Interviewer: What surface of the target does this minibinder cover?

Designer: A largely hydrophobic patch formed by helices of a DUF2087 domain-containing protein from Zhihengliuella. Every structure and binding effect here comes from computation, not experiment.

Interviewer: The target sequence is: MSALDWRRLVAVLASQDQRTVFAHLLLGQDPGPALAEMKPKTRGKVRAALLASGVVEDDDGALTVRDGAFKEMLAASAPARREGIERFRNGRRIVQFPASPAERRELLEWVASEALEPGEQLDERGVNERLGEFHPDTALVRRYLVDHDLLRRSPDGSVYVRDAAN

The starting binder is: QSAVEELKEIFKEMLKQAKSIQDLYPIYQLIKVLAEMASDEEVAEMFADALEEIAEAMAEFEKREERRRRR

Backbone model:
């Protein structure tokens, strides 16, 4: 399956019968009783539509949600989000900070997610080492991260923490 | 962990990319079914919260369409 996107998920949801069977699969329930209530032609259509979606597979006669299908769909969506901030970066290097607070926060969220682990504690030098590949003025980036609540600084400045949120 | 957690992340992405109610309505319908079918109260509550969030986004799109029609 080339690129999965959320529009394929919309196609899975096209009919009540398809929604019902798919919901059973997502909840780890047996769709057999629901399928058995369908006329044979309808059951065949529902099964075919689910398998064509790219998110459902036939595992030895049983329908299952394919491992990693939604993760792949999220990855296919990530370029669209990054395109919103790509004018401000080249690879992992920041080339310009956005004047818009919303766009600047989005860029900084990407930096934090790439440079730091959730819940990680570092001193100032450790943070600067992590930020160096993104921008030569690491102190500026660090200040921005603190100002936007993406990095928390202890009162005495000895420890920085990326919150474990998300 | 599970397909449910990954689906939550899809919902978040769909909300960011949605341009109209039509983009959100099919997922709203799915979450409604999931909330009704879930036997675990915590899972059902999670879907109910997601349903409220998507419904709010759909209402915001409706307000935008109303303003555009008056122009």
């Amino acid at each position: 399956m080339s690129a999965l996107d959320w529009r394929r998920l919309v196609a899975v949801l096209a009919s009540q019968d398809q929604r019902t069977v798919f919901a059973h699969l997502l909840l780890g329930q047996d769709p057999g009783p629901a399928l058995a209530e369908m006329k044979p032609k309808t059951r065949g259509k529902v099964r075919a539509a689910l398998l064509a979606s790219g998110v459902v597979e036939d595992d030895d006669g049983a329908l299952t949600v394919r491992d990693g299908a939604f993760k792949e769909m999220l990855a296919a969506s990530a370029p669209a989000r990054r395109e919103g901030i790509e004018r401000f970066r080249n690879g992992r290097r920041i080339v310009q900070f956005p004047a818009s607070p919303a766009e600047r926060r989005e860029l900084l969220e990407w930096v934090a997610s790439e440079a730091l682990e959730p819940g990680e504690q570092l001193d100032e030098r450790g943070v600067n080492e992590r930020l160096g590949e993104f921008h030569p003025d690491t102190a500026l980036v660090r200040r921005y991260l603190v100002d936007h609540d993406l990095l928390r600084r202890s009162p005495d400045g000895s420890v920085y923490v990326r919150d474990a949120a998300n | 962990q599970s397909a449910v957690e990954e689906l939550k992340e899809i919902f978040k992405e769909m909300l960011k990319q949605a341009k109209s109610i039509q983009d959100l309505y099919p997922i709203y319908q799915l979450i409604k079914v999931l909330a009704e079918m879930a036997s675990d109260e915590e899972v059902a509550e999670m879907f109910a919260d997601a349903l409220e969030e998507i419904a709010e986004a759909m209402a915001e799109f409706e307000k935008r369409e109303e303003r555009r029609r008056r122009r």

How do they meet?

Designer: The binder's first helix lies against target Phe70, Met73 and Leu74. Its second covers target Val10, Leu13 and the helical face from Arg19 to Leu27. Both reach target Trp6.

Interviewer: In the second helix, binder Gln29 rests against target Arg19, and binder Leu34 against target Ala23, Leu26 and Leu27. Is Q29Y+L34F affinity-enhancing, affinity-reducing or neutral?

Designer: Affinity-reducing, by prediction, so the starting design remains the current lead. The mutant has no reliable modelled placement. The aromatic rings may be too bulky here, though neither can be blamed alone.

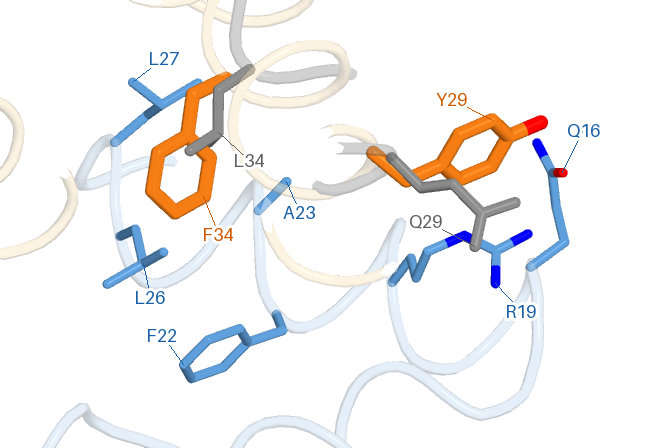
Q29Y+L34F is overlaid on the earlier pose near target Arg19, Ala23 and Leu27, with old side chains gray, new ones orange and target residues blue. Each close-up shows one of several predicted models, with close polar atoms joined by dashes; the text goes by what most predictions agree on, which may be fewer bonds.

Interviewer: Binder Met14, in the first helix, touches target Trp6, while binder Leu30, in the second, meets target Leu13, Phe22 and Ala23. What does M14I+L30D do to the interaction?

Designer: It is predicted to loosen it, and the lead stays. The new contacts are uncertain. Burying a charged aspartate among hydrophobic residues is probably costly, although M14I may contribute.

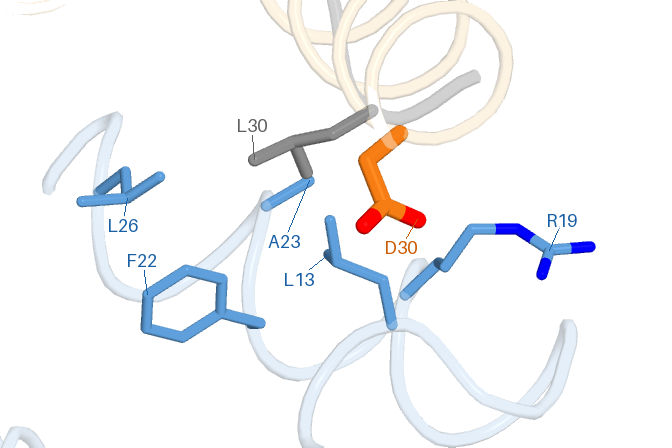
L30D is overlaid on the earlier pose beside target Leu13, Phe22 and Ala23.

Interviewer: Binder Glu9, in the first helix, touches target Leu74. Changing it along with those two second-helix leucines gives E9D+L30D+L34V. Is that going to bind worse?

Designer: Yes, predicted binding is worse, so it is set aside. No dependable pose emerges. Aspartate again brings charge to a nonpolar patch, and valine may fall short of the surface leucine reaches.

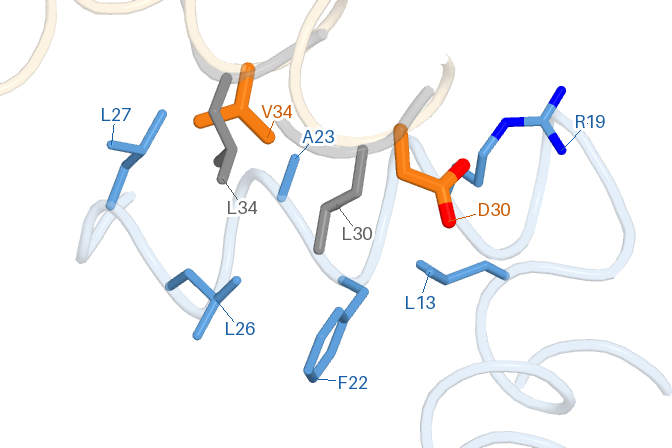
L30D+L34V is superimposed on the earlier pose near target Leu13, Phe22, Leu26 and Leu27.

Interviewer: Binder Ala18, in the loop between those helices, and Ile31, in the second, make no steady target contact. Binder Val33 grazes target Ala23. Would A18I+I31V+V33A hurt how the binder sticks?

Designer: No, it is predicted to help, and this mutant becomes the current lead. Binder Ile18 now lies against target Trp6, while Val31 and Ala33 behave like their predecessors. The binder shifts, bringing its Ile27 onto target Val10, while its Glu6 leaves target Phe70 and its Ile10 leaves target Met73. Covering the tryptophan ring plausibly helps, but the three changes share the result.

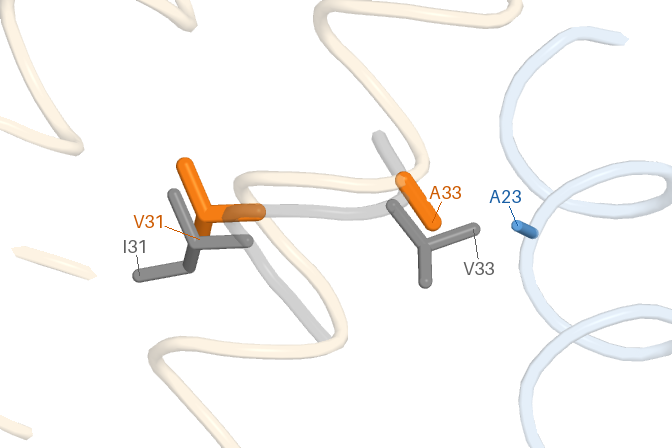
I31V+V33A is shown with target Ala23.

Interviewer: In this lead, binder Leu7 touches target Leu26, binder Glu13 touches target Leu74, and binder Gln29 hydrogen-bonds to target Arg19. Would I regret ordering L7A+E13D+Q29N?

Designer: Probably; predicted binding gets far worse, and the lead stands. Where this mutant sits is unclear. Each change shortens a contacting side chain, so both packing and the hydrogen bond may suffer.

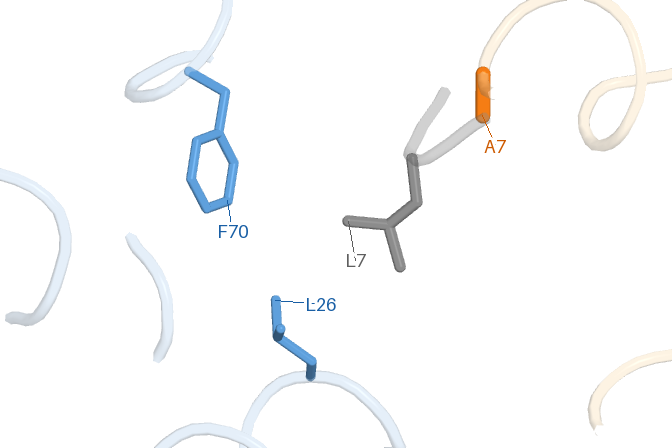
L7A is overlaid on the earlier pose beside target Leu26 and Phe70.

Interviewer: Binder Gln17, ending the first helix, only brushes target Trp6, Leu74 and Ser77. How would you classify Q17R?

Designer: As affinity-enhancing in the predictions, and it joins the current lead. Binder Arg17 hydrogen-bonds to the backbone of target Leu74 and rests against that residue and target Pro79. Binder Met14 also gains contact with target Met73. Arginine's length probably lets it reach a backbone carbonyl while its stem supplies packing.

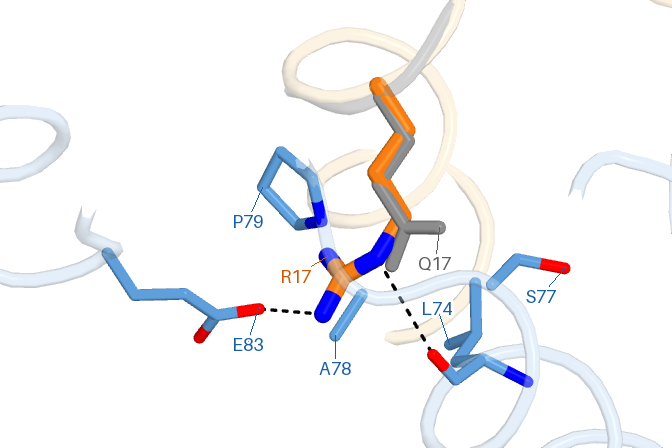
Q17R is shown near target Leu74, Ser77 and Pro79, with the old binder overlaid on the new pose.

Interviewer: R17Y+K19I replaces that arginine and the binder's loop residue Lys19, which has no steady target contact. What happens to the interaction?

Designer: The modelled interaction loosens greatly, so neither change is kept. The pose shifts, binder Tyr17 touches target Ala78 instead, and binder Met14 leaves target Met73. Binder Ile19 finds no steady partner. Losing arginine's hydrogen bond and packing seems the likeliest cause, though K19I could matter too.

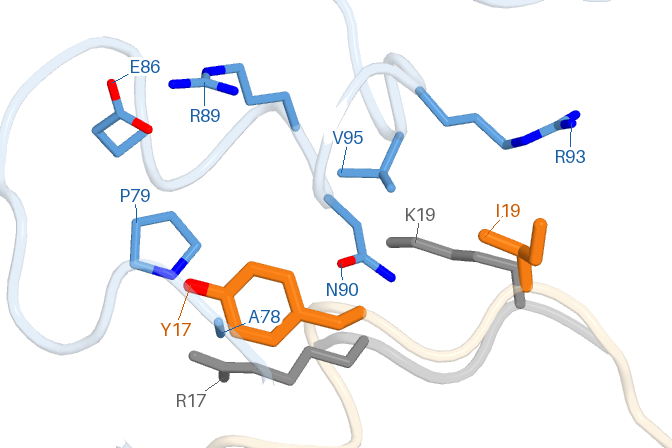
R17Y+K19I is shown near target Ala78 and Pro79, with the old binder overlaid on the new pose.

Interviewer: Binder Leu7 meets target Leu26. In the second helix, binder Asp23 meets target Trp6, and binder Met37 lies against target Ala23 and His24, with a backbone hydrogen bond to target Gln29. Will L7A+D23N+M37R bind worse?

Designer: Yes, far worse by prediction, leaving the lead unchanged. Without a trustworthy pose, I can only suggest that alanine gives up packing or that arginine's charge fits poorly in methionine's place. Removing the aspartate's charge may also count.

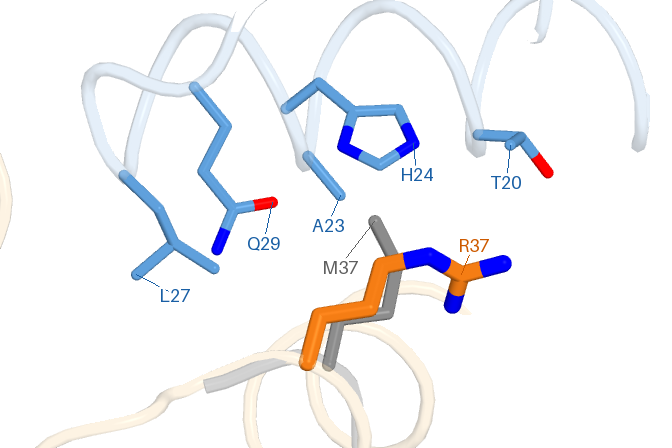
M37R is shown with target Ala23, His24, Leu27 and Gln29.

Interviewer: Neither binder Lys16, in the first helix, nor binder Arg71, at the chain's end, steadily touches the target. Would K16W+R71N hurt?

Designer: Yes, it is predicted to hurt, and it is dropped. Binder Trp16 reaches target Arg89, and binder Asn71 grazes target Glu117. Binder Arg67 gains a salt bridge to target Glu120 but also presses against the like-charged target Arg130, and binder Arg17 loses target Pro79. That repulsion and lost packing may outweigh the added contacts.

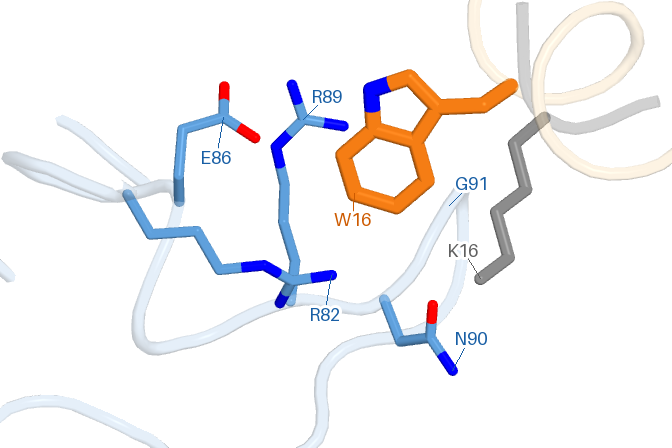
K16W is shown with target Arg82, Glu86 and Arg89.

Interviewer: Binder Pro26, early in the second helix, nestles against target Val10, Leu13 and Ala14. Is P26I an order I'd regret?

Designer: Probably; computed binding is much worse, so proline stays. The mutant cannot be placed reliably. The compact ring may fit a space that branched isoleucine cannot, or it may set the helix's local shape.

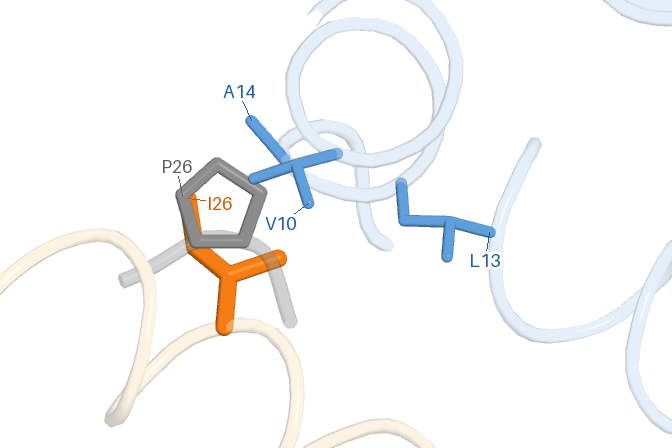
P26I is shown with target Val10, Leu13 and Ala14.

Interviewer: Binder Gln29 bonds to target Arg19, and binder Leu30 now touches target Leu13, Arg19, Phe22, Ala23 and Leu26. Binder Ala38, just past the second helix, brushes target Leu27. How do you classify Q29L+L30Y+A38V?

Designer: As strongly affinity-reducing in the predictions, so the lead holds. Its contacts are unresolved. Leucine cannot make glutamine's side-chain hydrogen bond, and tyrosine may overfill the hydrophobic patch, but the effects cannot be separated.

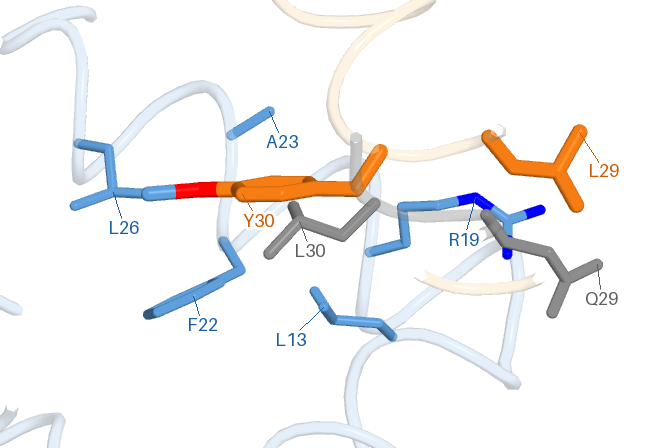
Q29L+L30Y is shown with target Leu13, Arg19, Phe22 and Leu26.

Interviewer: Binder Arg17 engages target Leu74 and Pro79, binder Ile18 covers target Trp6, and binder Ala38 skims target Leu27. What does R17V+I18L+A38G do?

Designer: It sharply loosens the predicted interaction and is not carried forward. No convincing arrangement emerges. Valine lacks arginine's reach and hydrogen-bonding tip, which probably matters. Leucine might also fit the tryptophan differently, and glycine might fray the helix end.

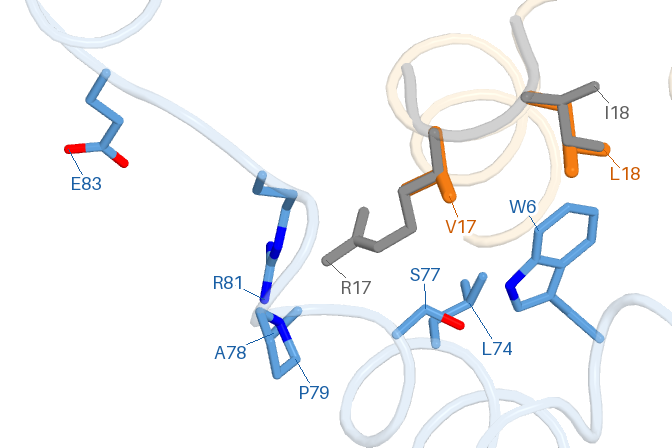
R17V+I18L is shown with target Trp6, Leu74, Ser77 and Pro79.

Interviewer: In the first helix, binder Glu9 now has no steady contact, while binder Ile10 touches target Phe70 and Leu74. Is E9D+I10F going to bind worse?

Designer: No, it is expected to bind better, and it becomes the current lead. Binder Phe10 keeps those partners and adds target Leu9 and Met73, while binder Met14 moves from target Met73 to Trp6. Binder Asp9 makes no steady contact. The ring probably fills this hydrophobic site more fully, though a contribution from E9D cannot be excluded.

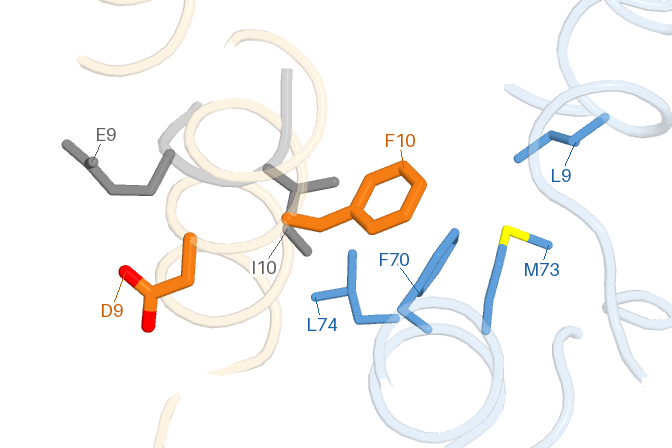
E9D+I10F is shown with target Leu9, Phe70, Met73 and Leu74.

Interviewer: Binder Leu7 now meets target Leu26 and Phe70, binder Ile27 meets target Val10, and binder Leu30 occupies the patch around target Phe22. Would L7F+I27A+L30P hurt?

Designer: Yes, it is predicted to hurt badly, so the lead is retained. The pose is too uncertain to read. Proline may disrupt the second helix, alanine may leave a gap, and phenylalanine may crowd its neighbours.

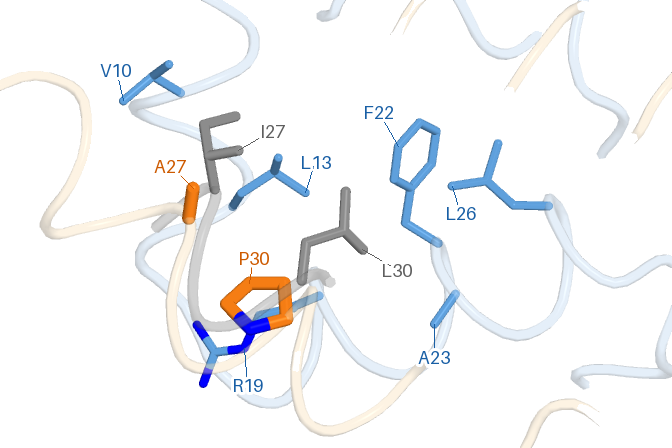
I27A+L30P is overlaid on the earlier pose near target Val10, Leu13 and Phe22.

Interviewer: Binder Asp23 lies against target Trp6, and binder Ile27 against target Val10. Would I regret D23P+I27V?

Designer: Probably; predicted binding falls steeply, and both changes are left out. Binder Pro23 still touches target Trp6, but binder Val27 hardly reaches target Val10. Binder Pro26 loses target Ala14, and binder Gln29 loses its hydrogen bond to target Arg19. Binder Glu6 and Phe10 pick up target Gly68 and Trp6, respectively, which apparently cannot offset a less well seated second helix.

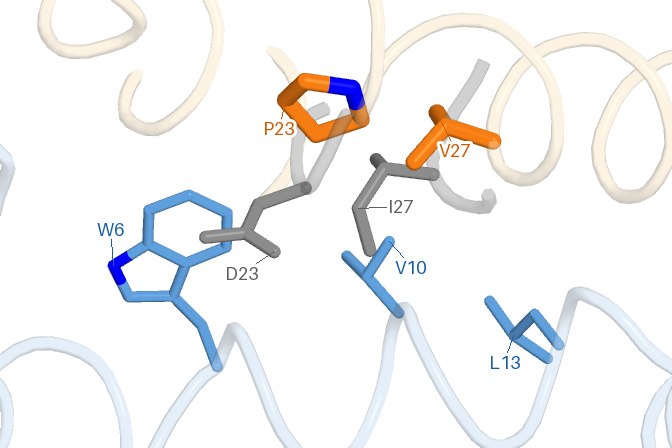
D23P+I27V is shown with target Trp6, Val10 and Leu13.

Interviewer: Binder Leu30 still touches target Leu13, Arg19, Phe22, Ala23 and Leu26. Is L30P alone affinity-enhancing, affinity-reducing or neutral?

Designer: Strongly affinity-reducing by prediction, so leucine stays. There is no reliable pose, but this change is evidently enough by itself. Proline probably both sacrifices leucine's packing and interrupts the helix's backbone hydrogen bonds.

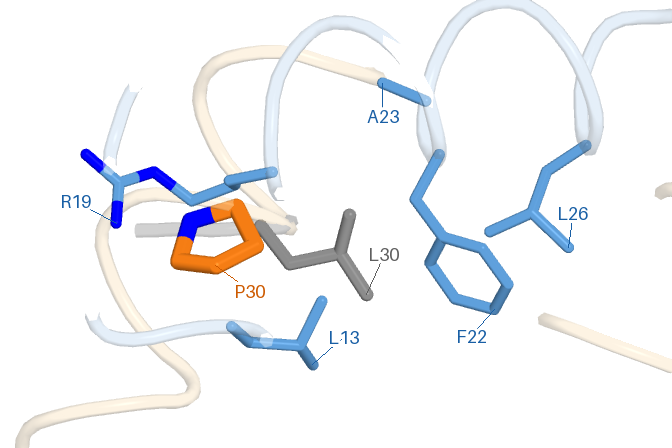
L30P is overlaid on the earlier pose beside target Leu13, Phe22, Ala23 and Leu26.

Interviewer: Which design comes out best overall?

Designer: The one carrying E9D+I10F+Q17R+A18I+I31V+V33A. It is predicted to bind far better than the start, with a confidently modelled interface.

Its sequence is: QSAVEELKDFFKEMLKRIKSIQDLYPIYQLVKALAEMASDEEVAEMFADALEEIAEAMAEFEKREERRRRR

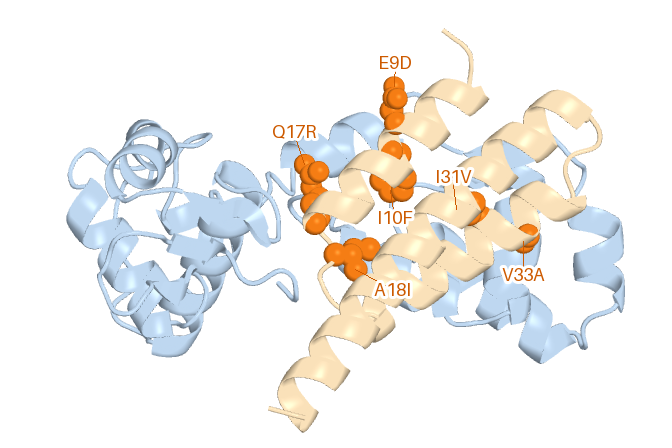
The whole final complex shows the target in pale blue, the binder in pale orange and the side chains that differ from the start as orange spheres.

Interviewer: What does this target want from a binder?

Designer: The predictions favor closely fitted hydrophobic side chains bordered by hydrogen bonds. On the first helix, binder Leu7 and Phe10 cover the region around target Phe70, and the long Arg17 reaches the backbone of target Leu74 and Ser77. Binder Met14, Ile18 and Asp23 surround target Trp6.

On the binder's second helix, they favor compact Pro26, Ile27 against target Val10, and Gln29 bonding to target Arg19. Binder Leu30, Leu34 and Met37 provide nonpolar cover around target Ala23. Single changes support binder Arg17, Pro26 and Leu30 most directly; the rest relies on contacts and combined changes.

The predictions argue against isoleucine at binder position 26 and proline at 30. Less certainly, they disfavor charge or a large ring at 30, shortening the side chains that reach the target, and adding outlying contacts that bring like charges together.